Side-chain swaps in a minibinder against Veg protein

The target is Veg protein, with the sequence: MAKSILEIKQELEGRVGQRVLVTAQAGRKRVAKHHGVLSKTYPAIFVVHVNEGQGQISRISYSYTDLLTQNISIDFEDEEAQA

The starting binder has the sequence: SRIAEYALKELIDIVEGSEIKAEQIERMVRRGEPVSPRQVAVLKYLRRLVRRRIPGRTRRRLVRRINRVLRLVRRAQ

Structure prediction before any mutation:
């Protein structure tokens, strides 16, 4: 059964605080990869705090719809190393 | 009550999420970065959510901000 937006939101809510890799289309046949921390979920979007280097942190929002349509993907990096 | 706390939290999250997305898209436009139709659709959905759930001056302020950002996107195309 295909996941719903509610199911996606609920899954992410349970993983707030975890390190993530978000792979997103950047337009014009490009893929952007962002390493960060899943910071918070909101009704239509979720926010990742991305480490830009040099101690710079950027806040990037993504939509649950983008996950549903597979325009982005999210991988949780700490699940196996969580200890 | 705990029910009242959840309802207020949801409204606050709508406000914060709308502000975050509007700011992000506005920055993309100012930097000359492309804004996808999907991102526009998300911002329009947030505007609808604000119109339906957020009362008073906060609703009007957010709707005006979102409308301004949407105009910036159109002019950049």
């Amino acid at each position: 059964m295909a996941k719903s937006i509610l199911e996606i939101k609920q899954e992410l809510e349970g993983r707030v605080g975890q390190r993530v890799l978000v792979t997103a289309q950047a337009g014009r046949k490009r893929v952007a990869k962002h390493h960060g921390v899943l910071s918070k979920t909101y009704p239509a979007i979720f926010v990742v705090h991305v480490n830009e280097g040099q101690g710079q942190i950027s806040r990037i929002s993504y939509s649950y719809t983008d996950l549903l349509t597979q325009n982005i993907s999210i991988d949780f990096e700490d699940e196996e190393a969580q200890a | 009550s705990r029910i009242a706390e959840y309802a207020l939290k949801e409204l606050i999250d709508i406000v914060e999420g709308s502000e975050i997305k509007a700011e992000q898209i506005e920055r993309m436009v100012r930097r000359g970065e492309p804004v996808s139709p999907r991102q526009v659709a998300v911002l329009k959905y947030l505007r609808r959510l604000v119109r339906r759930r957020i009362p008073g001056r906060t609703r009007r302020r957010l709707v005006r901000r979102i409308n301004r950002v949407l105009r910036l996107v159109r002019r950049a195309q």

All structures and binding effects described here are inferred by computation, and none has been measured.

1. D13F+E16I is predicted to be severely damaging. In helix 1 of the starting binder, D13 and E16 form salt bridges with target K40 and lie against target Y42, to which E16 also hydrogen-bonds. Phenylalanine and isoleucine cannot supply these polar interactions, which may explain why the mutant cannot be placed reliably on the target. The starting design remains the parent, meaning the best design so far.

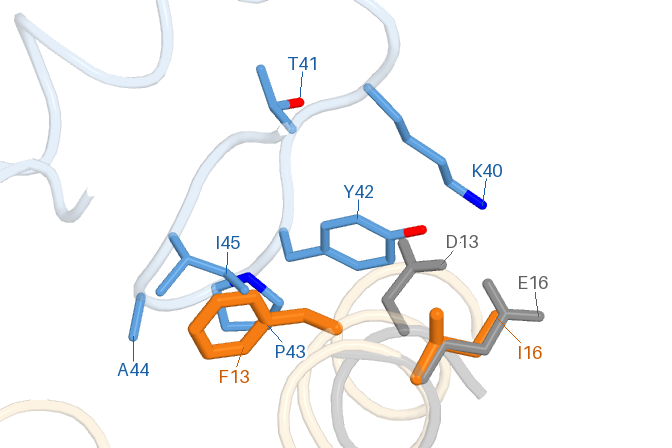
D13F+E16I is laid onto the parent's pose near target K40, Y42 and P43, with old side chains in gray, new ones in orange and target residues in blue. Dashes in these pictures mark polar contacts in a single prediction; the discussion ignores those that don't recur across predictions.

2. V42T+R65F is predicted to be advantageous and becomes the parent. Binder V42, in helix 2, rests against target S63; threonine, similar in shape but more polar, only grazes S63 and I45. Position 65, in helix 3, has no lasting target contact before or after. The contacts do not explain the gain, and neither swap can be credited separately.

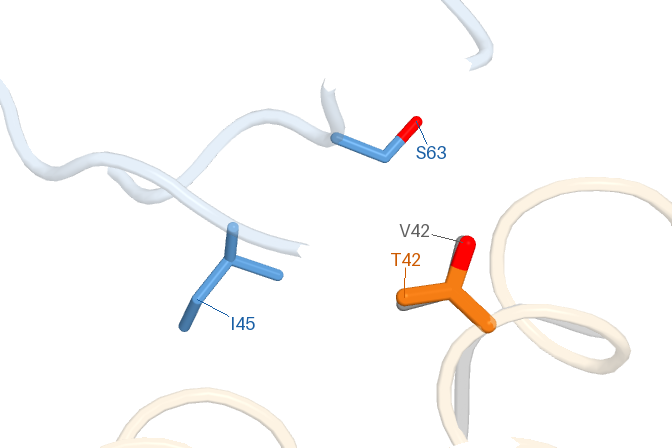
V42T is shown beside target I45 and S63.

3. G17M+I20Q is predicted to be tolerated, with no net gain. In helix 1, M17 lies along target Y42 through I45, a stretch that glycine hardly reaches. Q20 gives up the isoleucine's contacts with target Y42 and I45, but meets V47 and S61 and hydrogen-bonds to the R59 backbone, as binder R27 now does too. Meanwhile the salt bridges to target K40 disappear, along with binder I14's contact with target P43. Gains and losses may cancel, and the parent is kept.

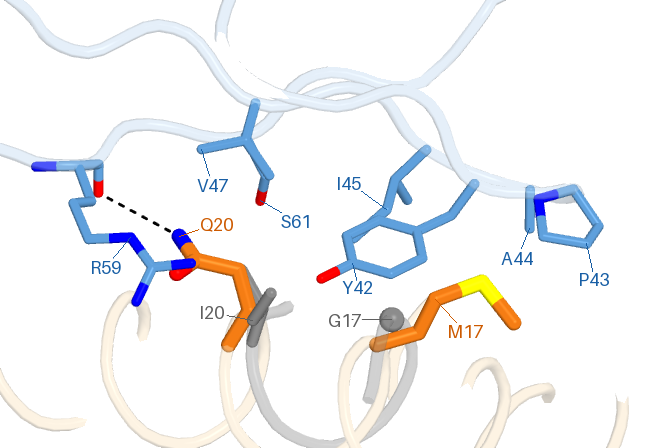
G17M+I20Q is shown with target Y42 through I45, V47, R59 and S61.

4. The prediction for E16K+L46Q is damaging, so neither swap is retained. Binder K16 still lies against target Y42, but a like-charged pair replaces the salt bridge to target K40. Q46, in helix 2, keeps the leucine's contact with target A44 while bringing a polar amide to a nonpolar spot. Either change could account for the decline.

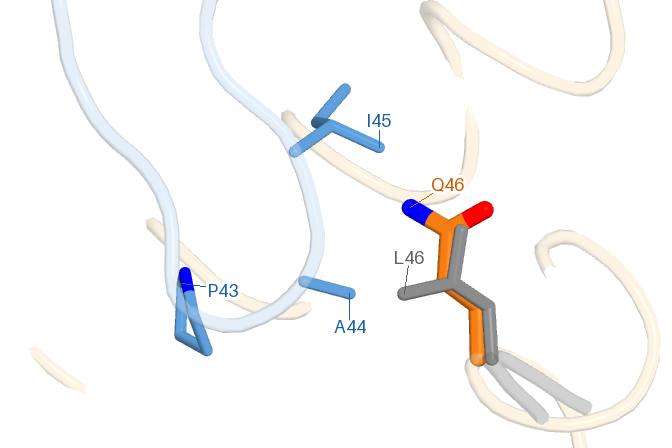
L46Q is shown near target P43, A44 and I45.

5. K21Y, a single swap in helix 1, is predicted to be advantageous and is carried forward. The binder's lysine touches target I45 and hydrogen-bonds to S61, whereas tyrosine keeps only the I45 contact. Elsewhere, binder I20 leaves target I45 and binder R38 reaches target T69. A broad, rigid ring plausibly covers the hydrophobic isoleucine better than a flexible, charged chain does, enough to outweigh the lost hydrogen bond.

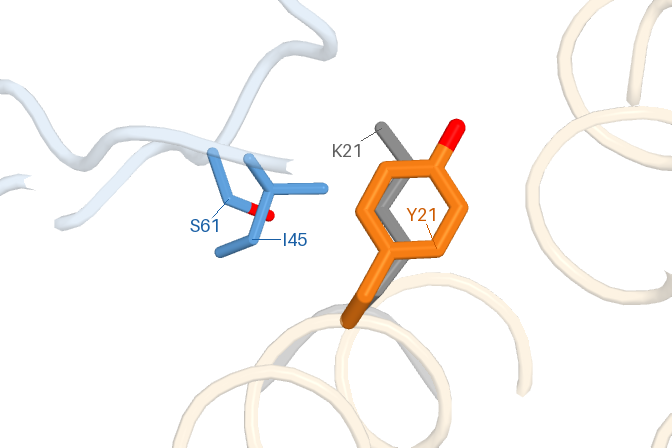
K21Y is shown beside target I45 and S61.

6. With I12R+I25L the predicted effect is advantageous, and this mutant becomes the parent. Both positions lie in helix 1, and neither engages the target consistently before or after the swaps. Arginine and leucine generally favor helices more than isoleucine does, so an effect on the binder's own fold is conceivable, but the contacts offer no explanation.

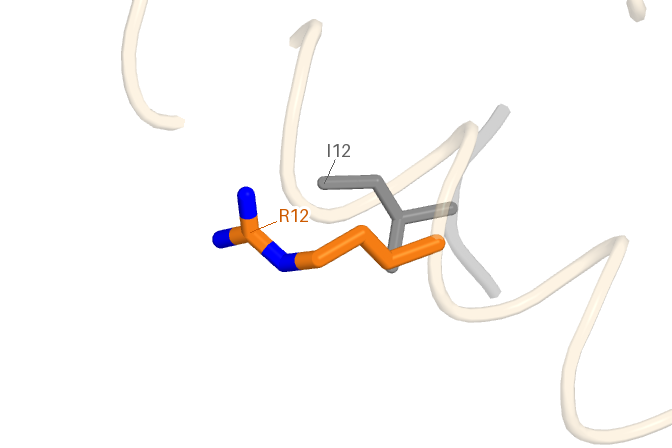
I12R is shown with no target residue close enough to be drawn.

7. G17A+Y21K is predicted to be strongly damaging and is discarded. Binder A17 makes firmer contact with target Y42 and I45 than glycine does. The restored K21 regains its hydrogen bond to target S61 but does not take over the tyrosine's contact with I45, and binder T42 loses touch with target S63. Undoing the favorable swap of mutant 5 probably contributes, although crowding by the alanine cannot be excluded.

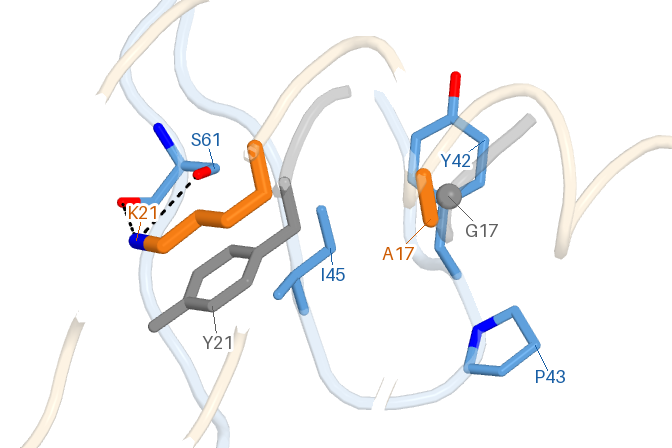
G17A+Y21K is shown with target Y42, P43, I45 and S61.

8. V29A is predicted to be tolerated, leaving the design about where it was. Neither valine nor alanine at this helix 1 position stays in contact with the target, so the smaller side chain takes nothing from the interface. The parent keeps its valine.

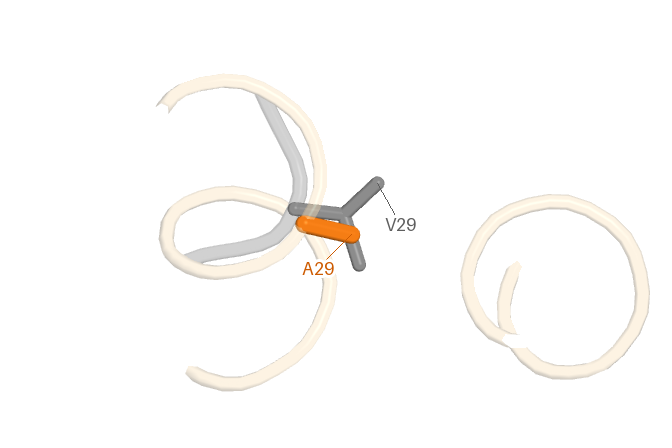
V29A is shown with no target residue in drawing range.

9. For G17W+E23W, the predicted outcome is severely damaging. In the parent's helix 1, G17 just skims target Y42 and I45, and E23 just skims R59; the mutant has no dependable binding arrangement. A rigid indole may not fit where glycine lets the helix approach closely, even though flexible methionine is accommodated in mutant 3. The tryptophan at position 23 could also be responsible, and both swaps are dropped.

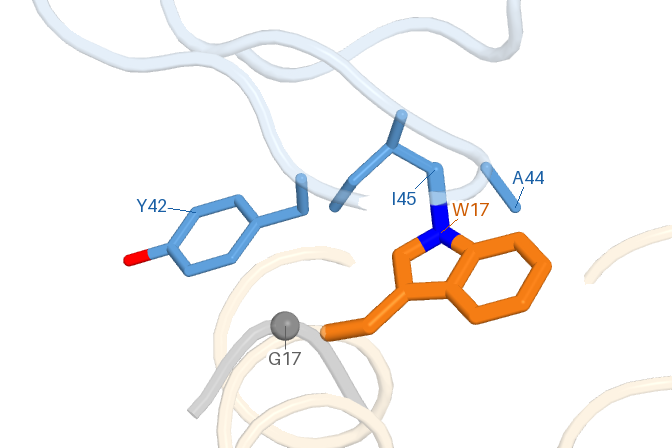
G17W is shown with target Y42, A44 and I45.

10. Y6E+V29A is predicted to be tolerated but brings no advantage. Binder position 6, early in helix 1, has no persistent target contact as either tyrosine or glutamate, and A29 again has none. Trading a ring for a charge appears to matter little at this site, and the parent stands.

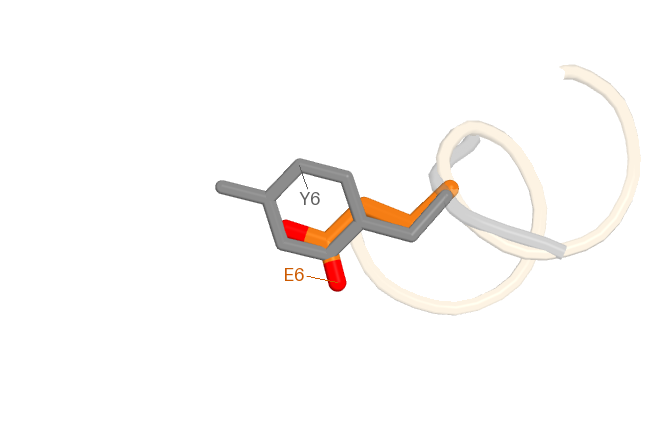
Y6E is shown without target residues, as none is nearby.

11. E5A+A7I leaves predicted binding essentially unchanged. The swaps remove a charge and add a branched hydrophobic side chain near the start of binder helix 1. Neither the old nor the new residues hold a contact with the target, which fits the neutral result. The pair is not adopted.

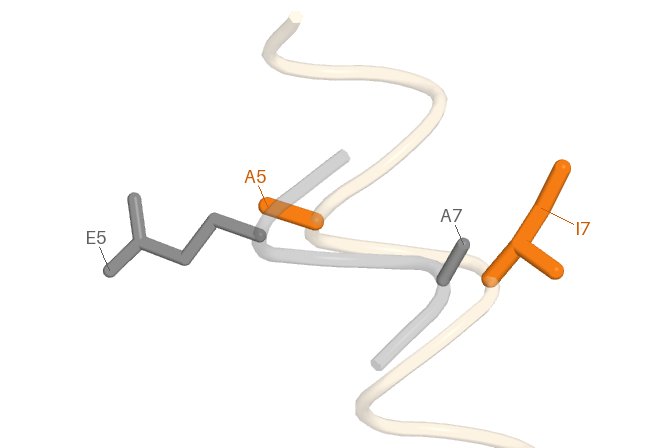
E5A+A7I is shown with no target residue near enough to appear.

12. I14Q+Y45Q is predicted to be tolerated, without displacing the parent. Binder Q14 only brushes target P43, against which the isoleucine sits, and binder Q45, in helix 2, loses the tyrosine's contact with target A44. The salt bridges to target K40 and binder I20's contact with target V47 also vanish. The contacts do not explain why these losses cost so little, but the result suggests that none is indispensable.

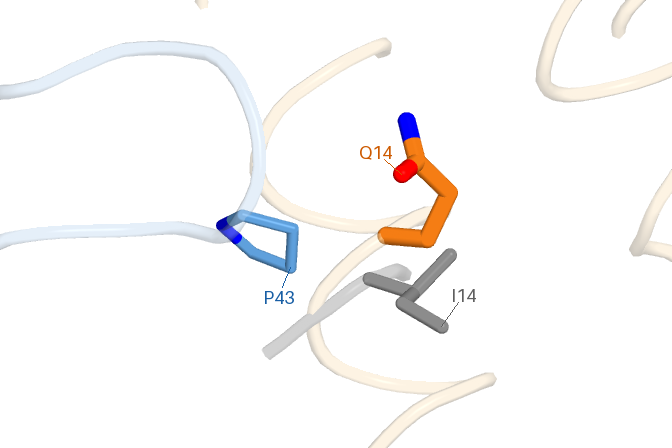
I14Q is shown beside target P43.

13. Y21M alone is predicted to be strongly damaging, and the tyrosine stays. Methionine still touches target I45, although binder Q24 no longer nestles against target S61. Hydrophobic contact with I45 therefore seems insufficient by itself. Taken with mutant 5, this suggests that the shape or rigidity of the ring matters, perhaps by helping to seat the neighboring turn of helix 1.

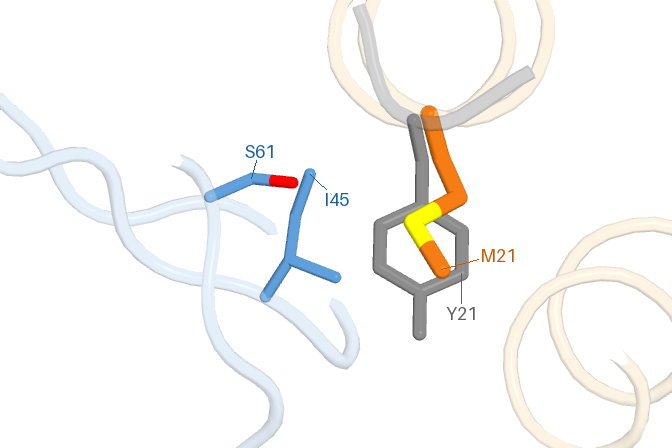
Y21M is shown with target I45 and S61.

14. G17V+R38L is predicted to be severely damaging and is set aside. The parent's G17 lies close to target Y42 and I45, while its R38, in helix 2, leans on target N71; the mutant's position on the target is uncertain. Valine branches next to the backbone and may be awkward in the space left by glycine, and leucine is a nonpolar substitute in polar surroundings. Their effects cannot be separated.

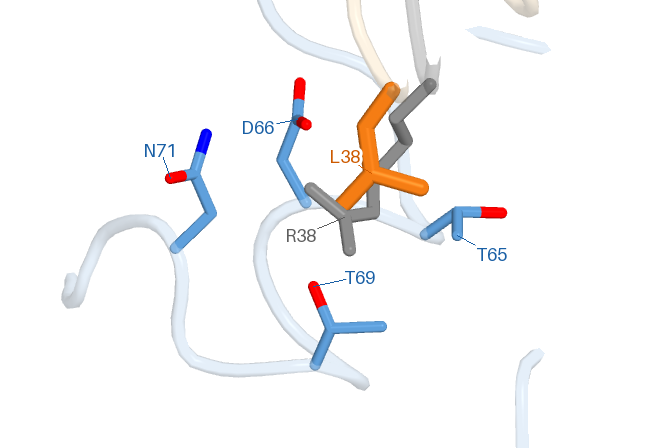
R38L is shown near target T65, D66, T69 and N71.

15. E23Q+R38E is predicted to be tolerated, with no appreciable shift. Binder Q23 stays in marginal contact with target R59, much as the glutamate does, while E38 gives up the arginine's contact with target N71. The starting design has salt bridges from E23 to target R59 and from R38 to target D66, but the parent holds neither steadily, which may be why these charges are expendable. The parent is unchanged.

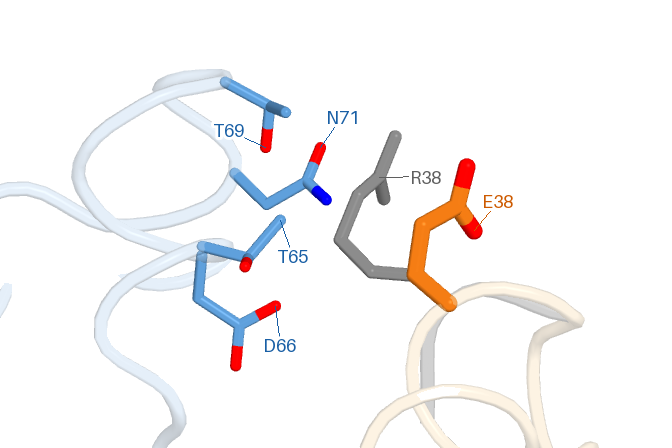
R38E is shown near target T65, D66, T69 and N71.

16. Q24E is predicted to be strongly damaging and is rejected. The binder's glutamine, in helix 1, sits against target S61 and hydrogen-bonds to its side chain and backbone. Glutamate retains these interactions and adds contact with target I60, so the contacts alone do not explain the result. One possibility is that a charged carboxylate is costly to strip of water against this strand; it also cannot donate hydrogen bonds as the amide can.

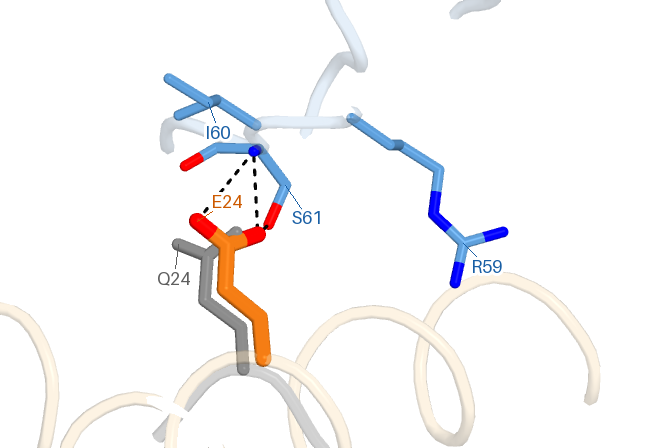
Q24E is shown with target R59, I60 and S61.

17. Y21D+R38F is expected to be severely damaging. Binder Y21 covers target I45 and binder R38 touches target N71 in the parent, whereas no trustworthy complex emerges for the mutant. A short, charged aspartate is a poor partner for isoleucine, and mutant 13 already shows how sensitive position 21 is. The phenylalanine may add to the damage, and neither swap is kept.

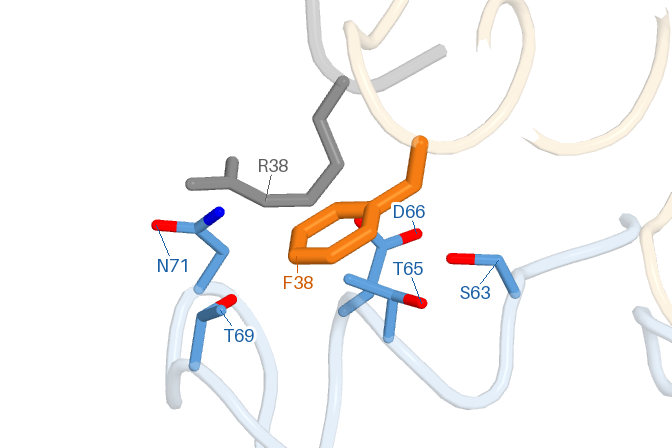
R38F is laid onto the parent's pose near target S63, T65, D66, T69 and N71.

18. R31N+Y45F is predicted to be tolerated and does not replace the parent. Binder position 31, in helix 1, has no regular target contact with either side chain. Binder F45 rests on target A44 just as the tyrosine does, suggesting that the hydroxyl contributes little.

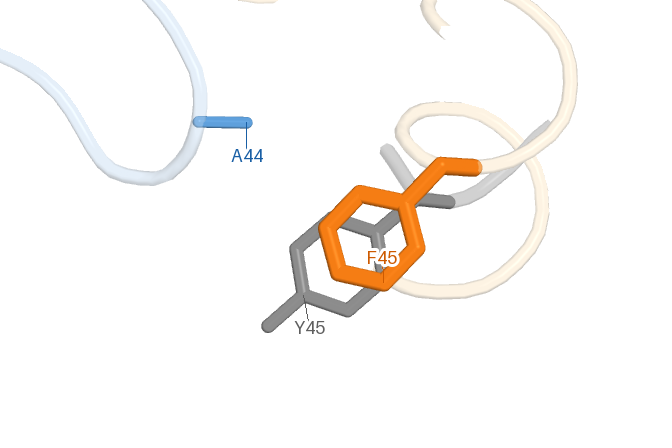
Y45F is shown beside target A44.

The best design overall is mutant 6, which carries I12R+K21Y+I25L+V42T+R65F. It is predicted to bind far better than the starting design, with a confidently modelled interface.

Its sequence is: SRIAEYALKELRDIVEGSEIYAEQLERMVRRGEPVSPRQVATLKYLRRLVRRRIPGRTRRRLVRFINRVLRLVRRAQ

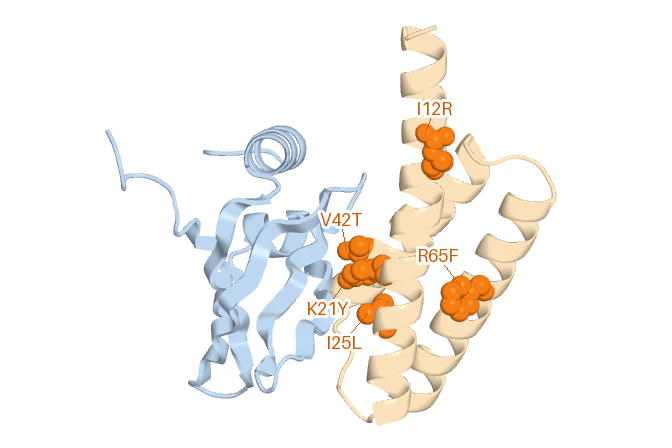
The whole final complex is shown with the target in pale blue, the binder in pale orange and the side chains that differ from the start as orange spheres.

The predictions favor a binder that lays helix 1 across the target's Y42–A44 loop and the strand residues I45, V47, R59 and S61. The clearest preferences are tyrosine at binder position 21, over target I45, and neutral glutamine at position 24, hydrogen-bonded to target S61. Lysine and methionine at 21 fare worse, as does glutamate at 24. Binder D13 and E16 complement target K40. Their salt bridges can lapse without a predicted penalty, but mutants that make both residues hydrophobic, or reverse the charge at 16 alongside L46Q, are disfavored.

Nonpolar binder side chains supply further contact, with I14 on target P43, I20 on target Y42, V47 and R59, and Y45 and L46 on target A44. Positions 14, 20 and 45 each accept glutamine in a paired swap. Binder T42 adds a small polar side chain beside target S63. Glycine is the cautious choice at binder position 17, where methionine is tolerated but alanine, valine and tryptophan appear only in strongly damaging pairs. Binder position 38, near target N71, accepts arginine or glutamate, while leucine and phenylalanine likewise appear only in strongly damaging pairs. Finally, the predictions favor keeping R12, L25 and F65, which arrive in advantageous pairs despite having no lasting contact with the target.